A loop phenylalanine, surrounded by several binder side chains in the starting model, is the landmark of this site on Protein C-ets-1-like from Bilateria. Helices and loops around it mix hydrophobic and acidic residues. The binder was a nanobody, numbered here sequentially along its chain. Every structure and outcome was computed, and none rests on a binding measurement.

Target sequence: MTEALKASFASWEKEQIRLNIVKDPRQWSESNVAQWLCWAIREFSLEGVTLHQFYMRGKDICSMGKESFLARAPPFMGDILWEHLEILQKGK

Starting nanobody: EVQLVESGGGLVQAGESLRLSCAASGSIANAFLVGWYRQPPGKQREGVAAIILDETLEYAESVKGRFAISKANAKNTVYLQMNSLRPEDTAVYYCKVLLRRQPYWGQGTQVTVSS

Backbone model:
Amino acid sequence: MTEALKASFASWEKEQIRLNIVKDPRQWSESNVAQWLCWAIREFSLEGVTLHQFYMRGKDICSMGKESFLARAPPFMGDILWEHLEILQKGK
Amino acid sequence: EVQLVESGGGLVQAGESLRLSCAASGSIANAFLVGWYRQPPGKQREGVAAIILDETLEYAESVKGRFAISKANAKNTVYLQMNSLRPEDTAVYYCKVLLRRQPYWGQGTQVTVSS
Repeated sequence: MTEALKASFASWEKEQIRLNIVKDPRQWSESNVAQWLCWAIREFSLEGVTLHQFYMRGKDICSMGKESFLARAPPFMGDILWEHLEILQKGK
Repeated sequence: EVQLVESGGGLVQAGESLRLSCAASGSIANAFLVGWYRQPPGKQREGVAAIILDETLEYAESVKGRFAISKANAKNTVYLQMNSLRPEDTAVYYCKVLLRRQPYWGQGTQVTVSS
């Protein structure tokens, strides 16, 4: 895990605490998902990603499957989001 | 600030190979994405290949099995090996690197594949 990725995870944890967002993304509200997307778009410079594409609850975004998830975002931008989401789901 | 310079493009015949290089003026070891995009004549820019979070290789379906992305961190260089080239691979190829909160794009290199 790169030092930059570790710094990004720390940035998310700080944001998560500030906004009182539960750790398990499967329990996120639509608002929590939007808050995560706003952070990720800024943190990873995700050109072409919009909140509109993922206006749903955490359980829906986590359960849609990788292929469906990636189809909602520009090439390779969704892959970054998906990888972070997978890490958060495994974070116990 | 990082500058990206692509090289290795040119005119080739269908079935031939080319290797593109993208030299970065700074470290790419911590990049969230290193990748290649292309813009075919009269079309929108599309993704070709990327290394995601220094772990996952992703390819456009149209290039799987023919193209291979790699990087050499010691040389701050991203590569795209393009085999079995087809006329539809004709495009300007662009290198992209995402560092934390900062996307960088190269100026592009032309690849033209004649039949």

## Variant 1: A50S

A50S in CDR2 scored below the starting design. Serine, like alanine, lay against the target's Phe76, so the contacts did not explain the drop. A hydroxyl may be costly beside an aromatic ring when it gains no hydrogen bond to the target.

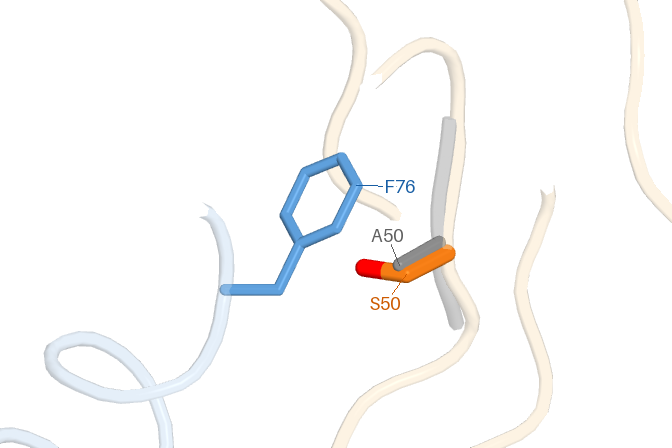
A50S is shown beside target Phe76, with the old side chain gray, the new one orange and target residues blue. In every panel, a dashed line is a polar contact in that particular model; the text follows the consensus of the predictions, so the two can differ.

## Variant 2: L33V

With L33V in CDR1, predicted binding was reduced. Leucine had spanned the target's Phe76 and Ile80, whereas valine, probably too short, reached only Ile80. The binder's Arg101 also lost its backbone hydrogen bond to target Glu43.

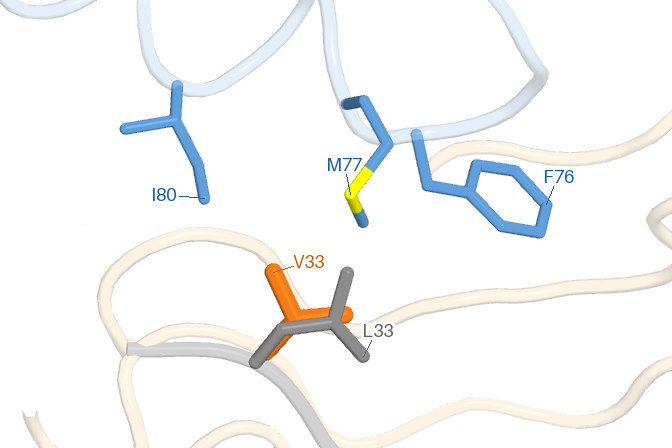
L33V is shown with target Phe76, Met77 and Ile80.

## Variant 3: D54Q

D54Q in CDR2 left predicted binding essentially unchanged. Both side chains only grazed the target's Thr2, suggesting that this charge mattered little at the rim. The starting design remained the running best.

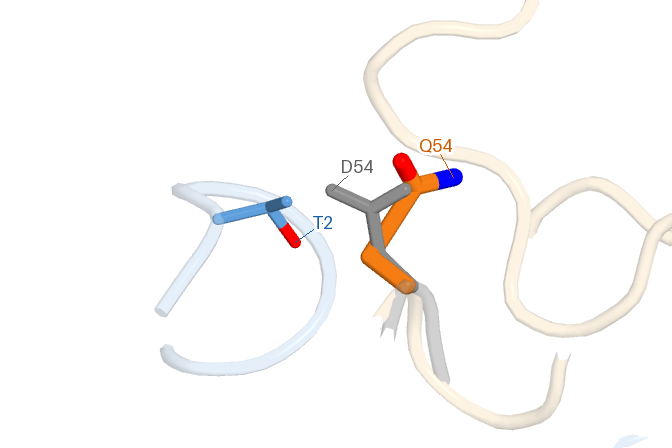
D54Q is shown with target Thr2.

## Variant 4: L53W

L53W in CDR2 improved the modelled interface and became the running best. Leucine had touched the target's Leu5 and Glu83. Tryptophan kept both and added Phe9, Phe44, Ile80, His84 and Ile87. Its broad ring apparently filled a largely hydrophobic space, outweighing the contacts that neighbouring binder Ile52 lost with target Phe76 and Ile80.

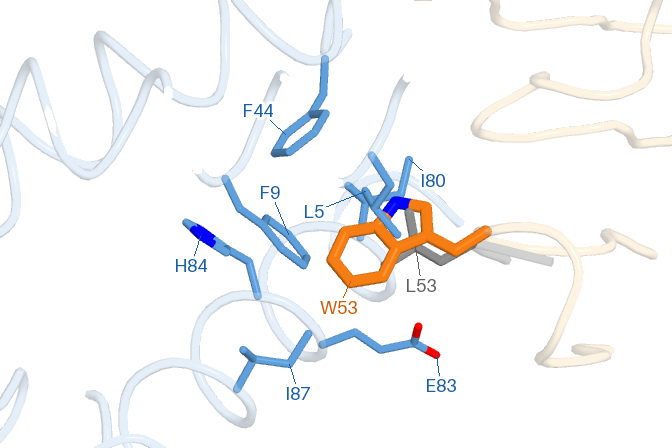
L53W is shown with target Leu5, Phe9, Phe44, Ile80, Glu83, His84 and Ile87.

## Variant 5: R100S

The modelled interaction became much weaker with R100S in CDR3. Arginine had rested against the target's Ala7 and formed a salt bridge with Glu43, while serine merely brushed Ser8 and Glu43. The binder's Trp105 also lost its hydrogen bond to target Glu47. Both reach and positive charge seem to have been useful here.

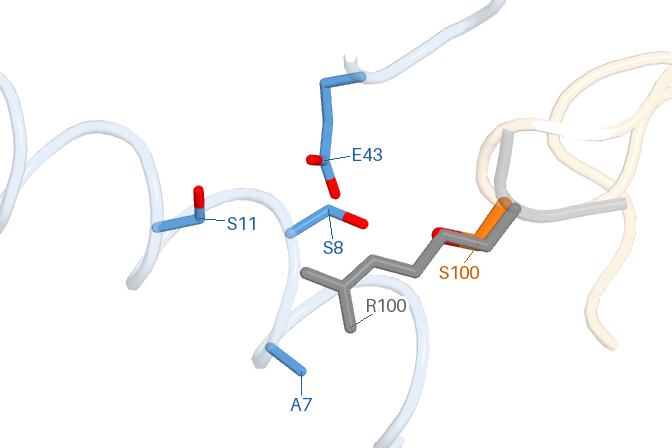
R100S is shown with target Ala7, Ser8, Ser11 and Glu43.

## Variant 6: L33I and A50T

Together, L33I and A50T scored far below the running best. Beforehand, the binder's Leu33 had touched target Ile80, and its Ala50 had touched Phe76. The variant could not be placed reliably on the target, leaving no new contacts to interpret. Both new side chains branch near the backbone and may have crowded this patch, but their effects could not be separated.

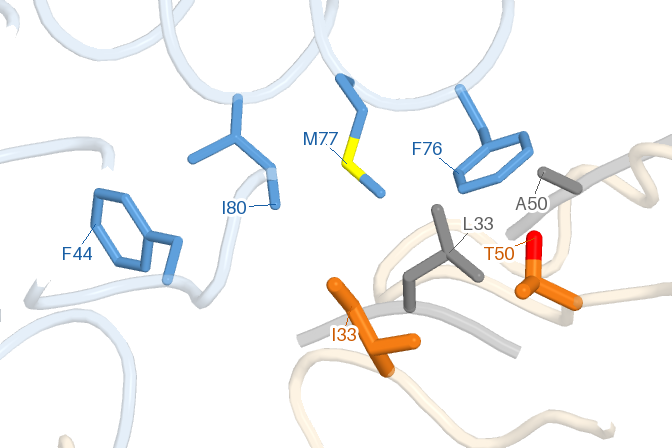
L33I and A50T are shown with target Phe44, Phe76, Met77 and Ile80.

## Variant 7: F32M and K96Y

Predicted binding was reduced when F32M in CDR1 was combined with K96Y in CDR3. Methionine preserved phenylalanine's contacts with the target's Ala4, Leu5 and Phe44. Tyrosine gave up lysine's salt bridge to target Glu47 and only skimmed Ser45 and Met77, and the hydrogen bond from binder Trp105 to Glu47 disappeared too. The losses around Glu47 were a plausible cause, though neither substitution was tested alone.

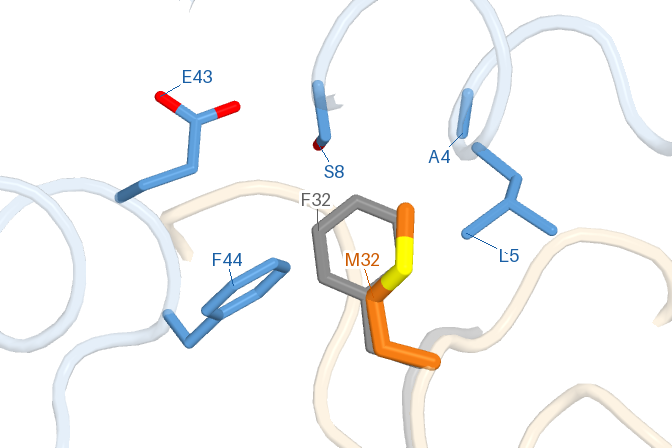
F32M is shown with target Ala4, Leu5, Ser8, Glu43 and Phe44.

## Variant 8: R100F

R100F made the modelled interface deteriorate. Phenylalanine lost arginine's contact with target Ala7 and its salt bridge to Glu43, making only glancing contact with Ser8 and Glu43. The binder's Trp53 also slipped off target Phe44. The penalty was smaller than with serine, but bulk apparently could not replace a long, positively charged side chain.

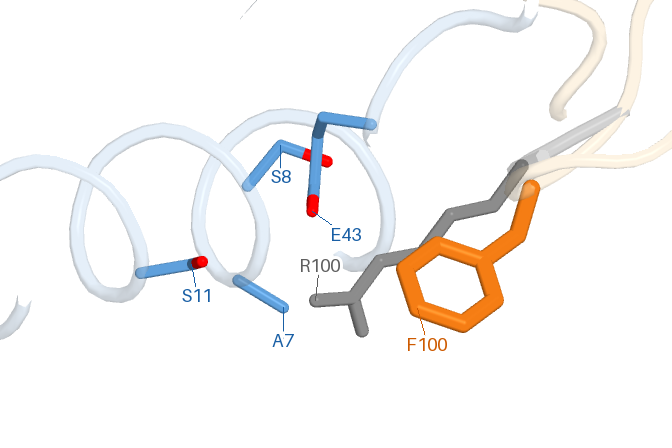
R100F is shown with target Ala7, Ser8, Ser11 and Glu43.

## Variant 9: L33N

L33N scored below the running best. Asparagine exchanged leucine's contact with target Ile80 for a hydrogen bond to the backbone of Phe76. Meanwhile, the binder's Tyr37 lost its hydrogen bond to the target's Pro75 backbone, and binder Trp53 lost target Phe44 and His84. One new polar bond seems to have been poor compensation for disturbing this hydrophobic patch.

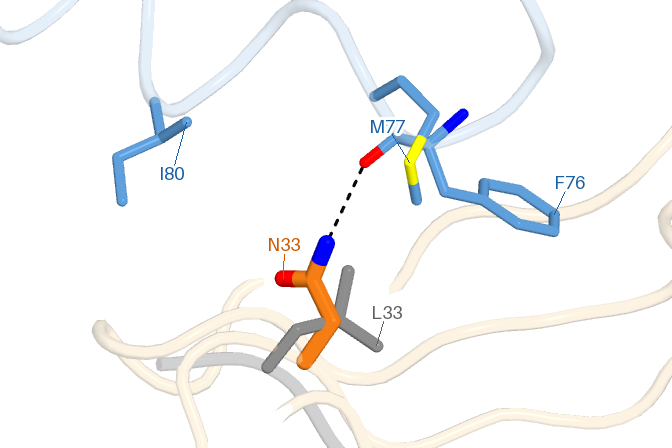
L33N is shown with target Phe76, Met77 and Ile80.

## Variant 10: F32Y and P103Y

The pairing of F32Y in CDR1 with P103Y in CDR3 strengthened the modelled interaction, and both were carried forward. The binder's Tyr32 retained target Ala4, Leu5 and Phe44, while adding hydrogen bonds to Ser8 and the Ala4 backbone. Its Tyr103 lay against target Ser45 and Glu47, as proline had.

Nearby, binder Leu98 traded target Phe44 for Ser45 and Met77, and binder Leu99 gained a backbone hydrogen bond to Ser45. The benefit could have come from the new CDR1 hydrogen bonds, a better seated CDR3, or both.

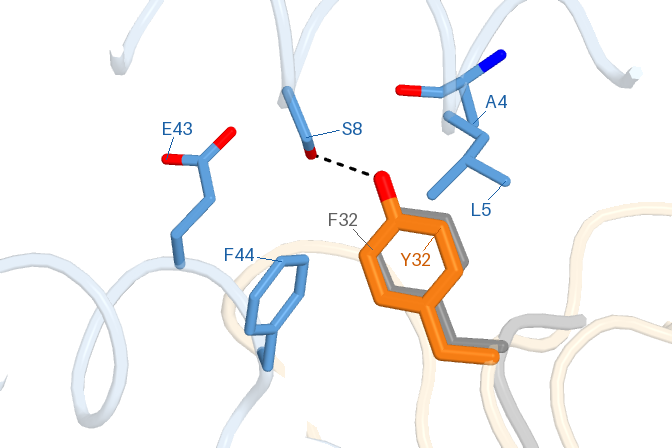
F32Y is shown with target Ala4, Leu5, Ser8, Glu43 and Phe44.

## Variant 11: E58K

Predicted binding was improved by E58K in CDR2, giving a new running best. Glutamate had touched the target's Phe76 but sat close to the equally negative Asp79. Lysine kept the Phe76 contact and formed a salt bridge with Asp79. That pairing probably outweighed its new proximity to the target's positive Lys66. The binder's Ile52 also shifted from target Asp79 to Ile80 and Glu83, while its Trp53 lost His84 and Ile87.

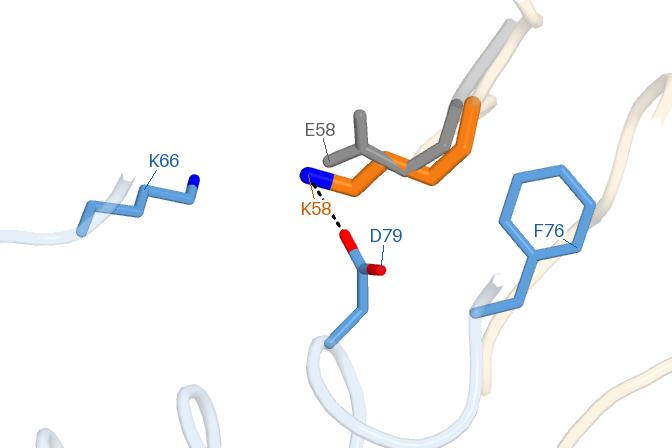
E58K is shown with target Lys66, Phe76 and Asp79.

## Variant 12: D54L

The modelled interface deteriorated with D54L. Aspartate now sat near the target's Glu83, and leucine removed that like-charge pairing and touched Met1. Binder Ile52 moved from target Glu83 to Asp79. These contacts did not readily explain the loss. Since glutamine had been tolerated earlier, this rim position may simply prefer a polar side chain.

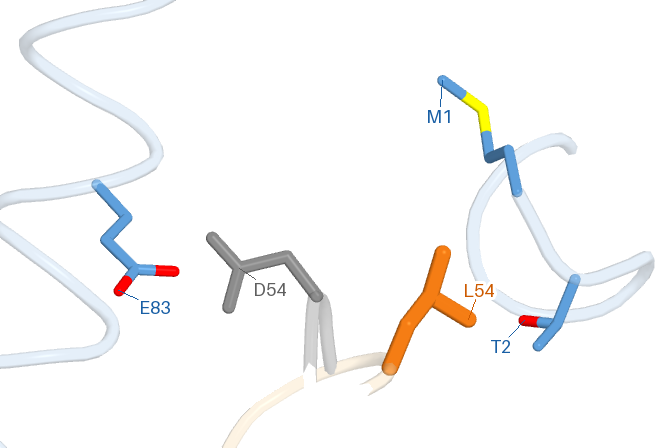
D54L is shown with target Met1, Thr2 and Glu83.

## Variant 13: A50W

A50W scored far below the running best. Alanine had sat against the target's Phe76, but with tryptophan no dependable binding arrangement emerged. The large ring probably had no room. Together with the serine and threonine variants, this suggested a position suited to a small, nonpolar side chain.

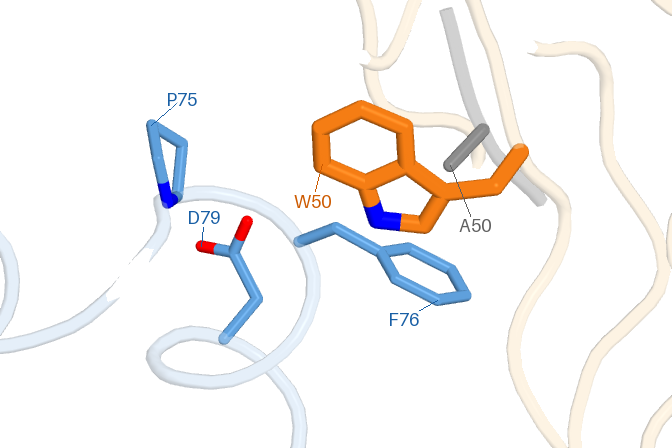
A50W is shown with target Pro75, Phe76 and Asp79.

## Variant 14: L33F and W53L

Combining L33F with the reversion W53L greatly reduced predicted binding. Phenylalanine kept leucine's contacts with target Phe76 and Ile80 and added Met77. At binder position 53, leucine held only target Glu83, giving up Leu5, Phe44 and Ile80. Given the earlier gain from tryptophan, its removal probably contributed, while the effect of L33F alone remained unknown.

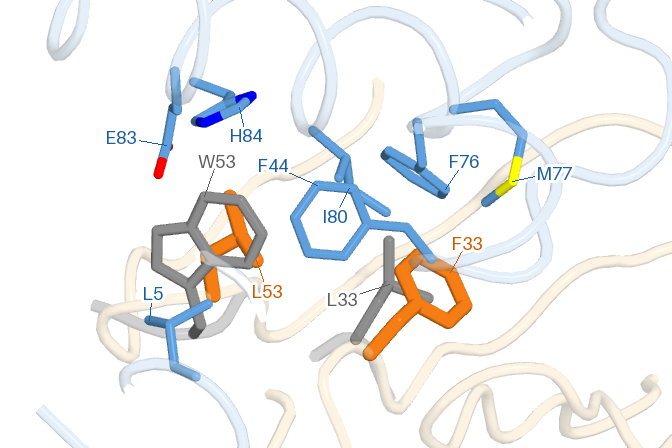
L33F and W53L are shown with target Leu5, Phe44, Phe76, Met77, Ile80, Glu83 and His84.

## Variant 15: K96I

K96I made the modelled interaction much weaker. Lysine's salt bridge to target Glu47 gave way to a faint touch on Met77. Farther off, binder Asn30 lost target Ala4, and binder Ile52 lost Ile80 and Glu83. This single substitution supported the inference from the K96Y variant that Glu47 needs a positive partner.

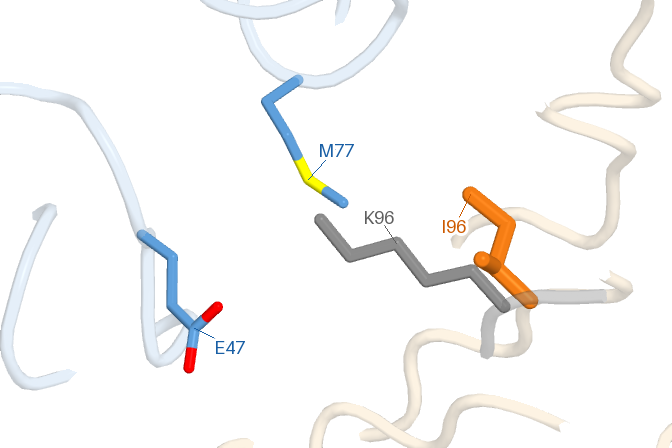
K96I is shown with target Glu47 and Met77.

## Variant 16: L98F and L99I

With L98F and L99I in CDR3, the modelled interface deteriorated sharply. Phenylalanine kept target Met77 but exchanged Ser45 for Phe44. Isoleucine lost leucine's backbone hydrogen bond to Ser45 and had no consistent target contact. The binder's Trp105 also came away from target Glu47, and its Asn30 from Ala4. The pair may have unseated the loop, although neither substitution could be blamed individually.

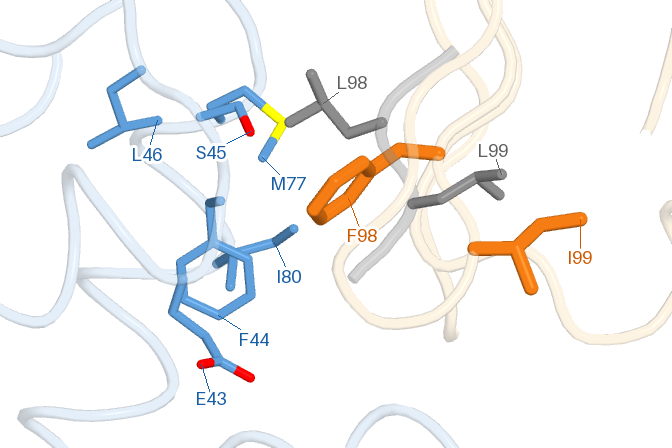
L98F and L99I are shown with target Glu43, Phe44, Ser45, Leu46, Met77 and Ile80.

## Variant 17: Y32F

The reversion Y32F scored about level with the running best, so tyrosine stayed. Phenylalanine kept the contacts with target Ala4, Leu5 and Phe44 but lost the hydrogen bonds to Ser8 and the Ala4 backbone. Those bonds therefore seemed to add little, pointing to P103Y as the likelier source of the gain in variant 10.

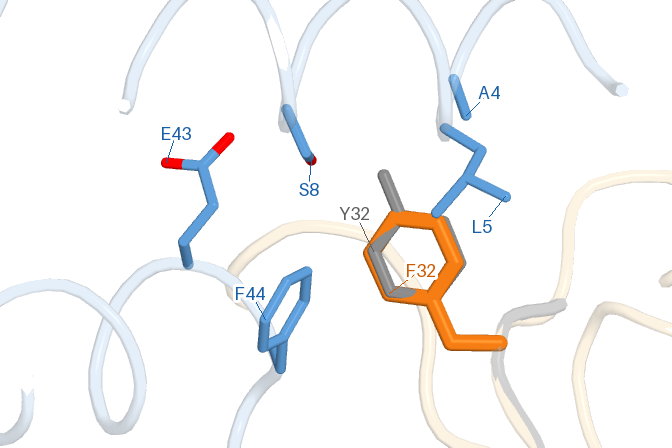
Y32F is shown with target Ala4, Leu5, Ser8, Glu43 and Phe44.

## What the predictions favor

The overall best was variant 11, carrying F32Y, L53W, E58K and P103Y. It scored far above the starting design, and its interface was predicted with confidence.

Final nanobody: EVQLVESGGGLVQAGESLRLSCAASGSIANAYLVGWYRQPPGKQREGVAAIIWDETLKYAESVKGRFAISKANAKNTVYLQMNSLRPEDTAVYYCKVLLRRQYYWGQGTQVTVSS

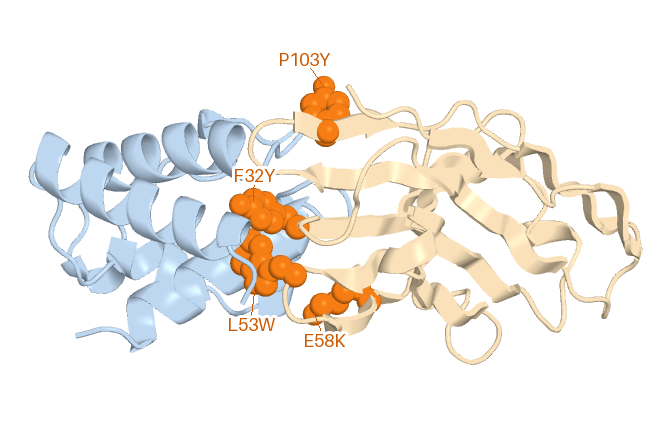
The final complex is shown with the target pale blue, the binder pale orange and the side chains that differ from the start as orange spheres.

The predictions favored hydrophobic side chains sized to their places. Around target Phe76, that meant a small Ala50 and a Leu33 that also reached target Ile80, with binder Tyr37 bonding to the target's Pro75 backbone. The roomier space by target Leu5, Phe44 and Ile80 suited tryptophan at binder position 53, while either tyrosine or phenylalanine served at position 32.

The target's acidic residues favored long, positive partners: binder Lys58 for Asp79, Lys96 for Glu47, and Arg100 for Glu43, which Arg101 also engaged. Binder CDR3 fared best with Leu98, Leu99 and Tyr103 along target Ser45, and with framework Trp105 bonded to Glu47.

The changes to avoid, by these predictions, were removing the positive charge at binder position 96 or 100, enlarging position 50 or making it polar, shortening position 33 or making it polar, and putting leucine at the rim position 54.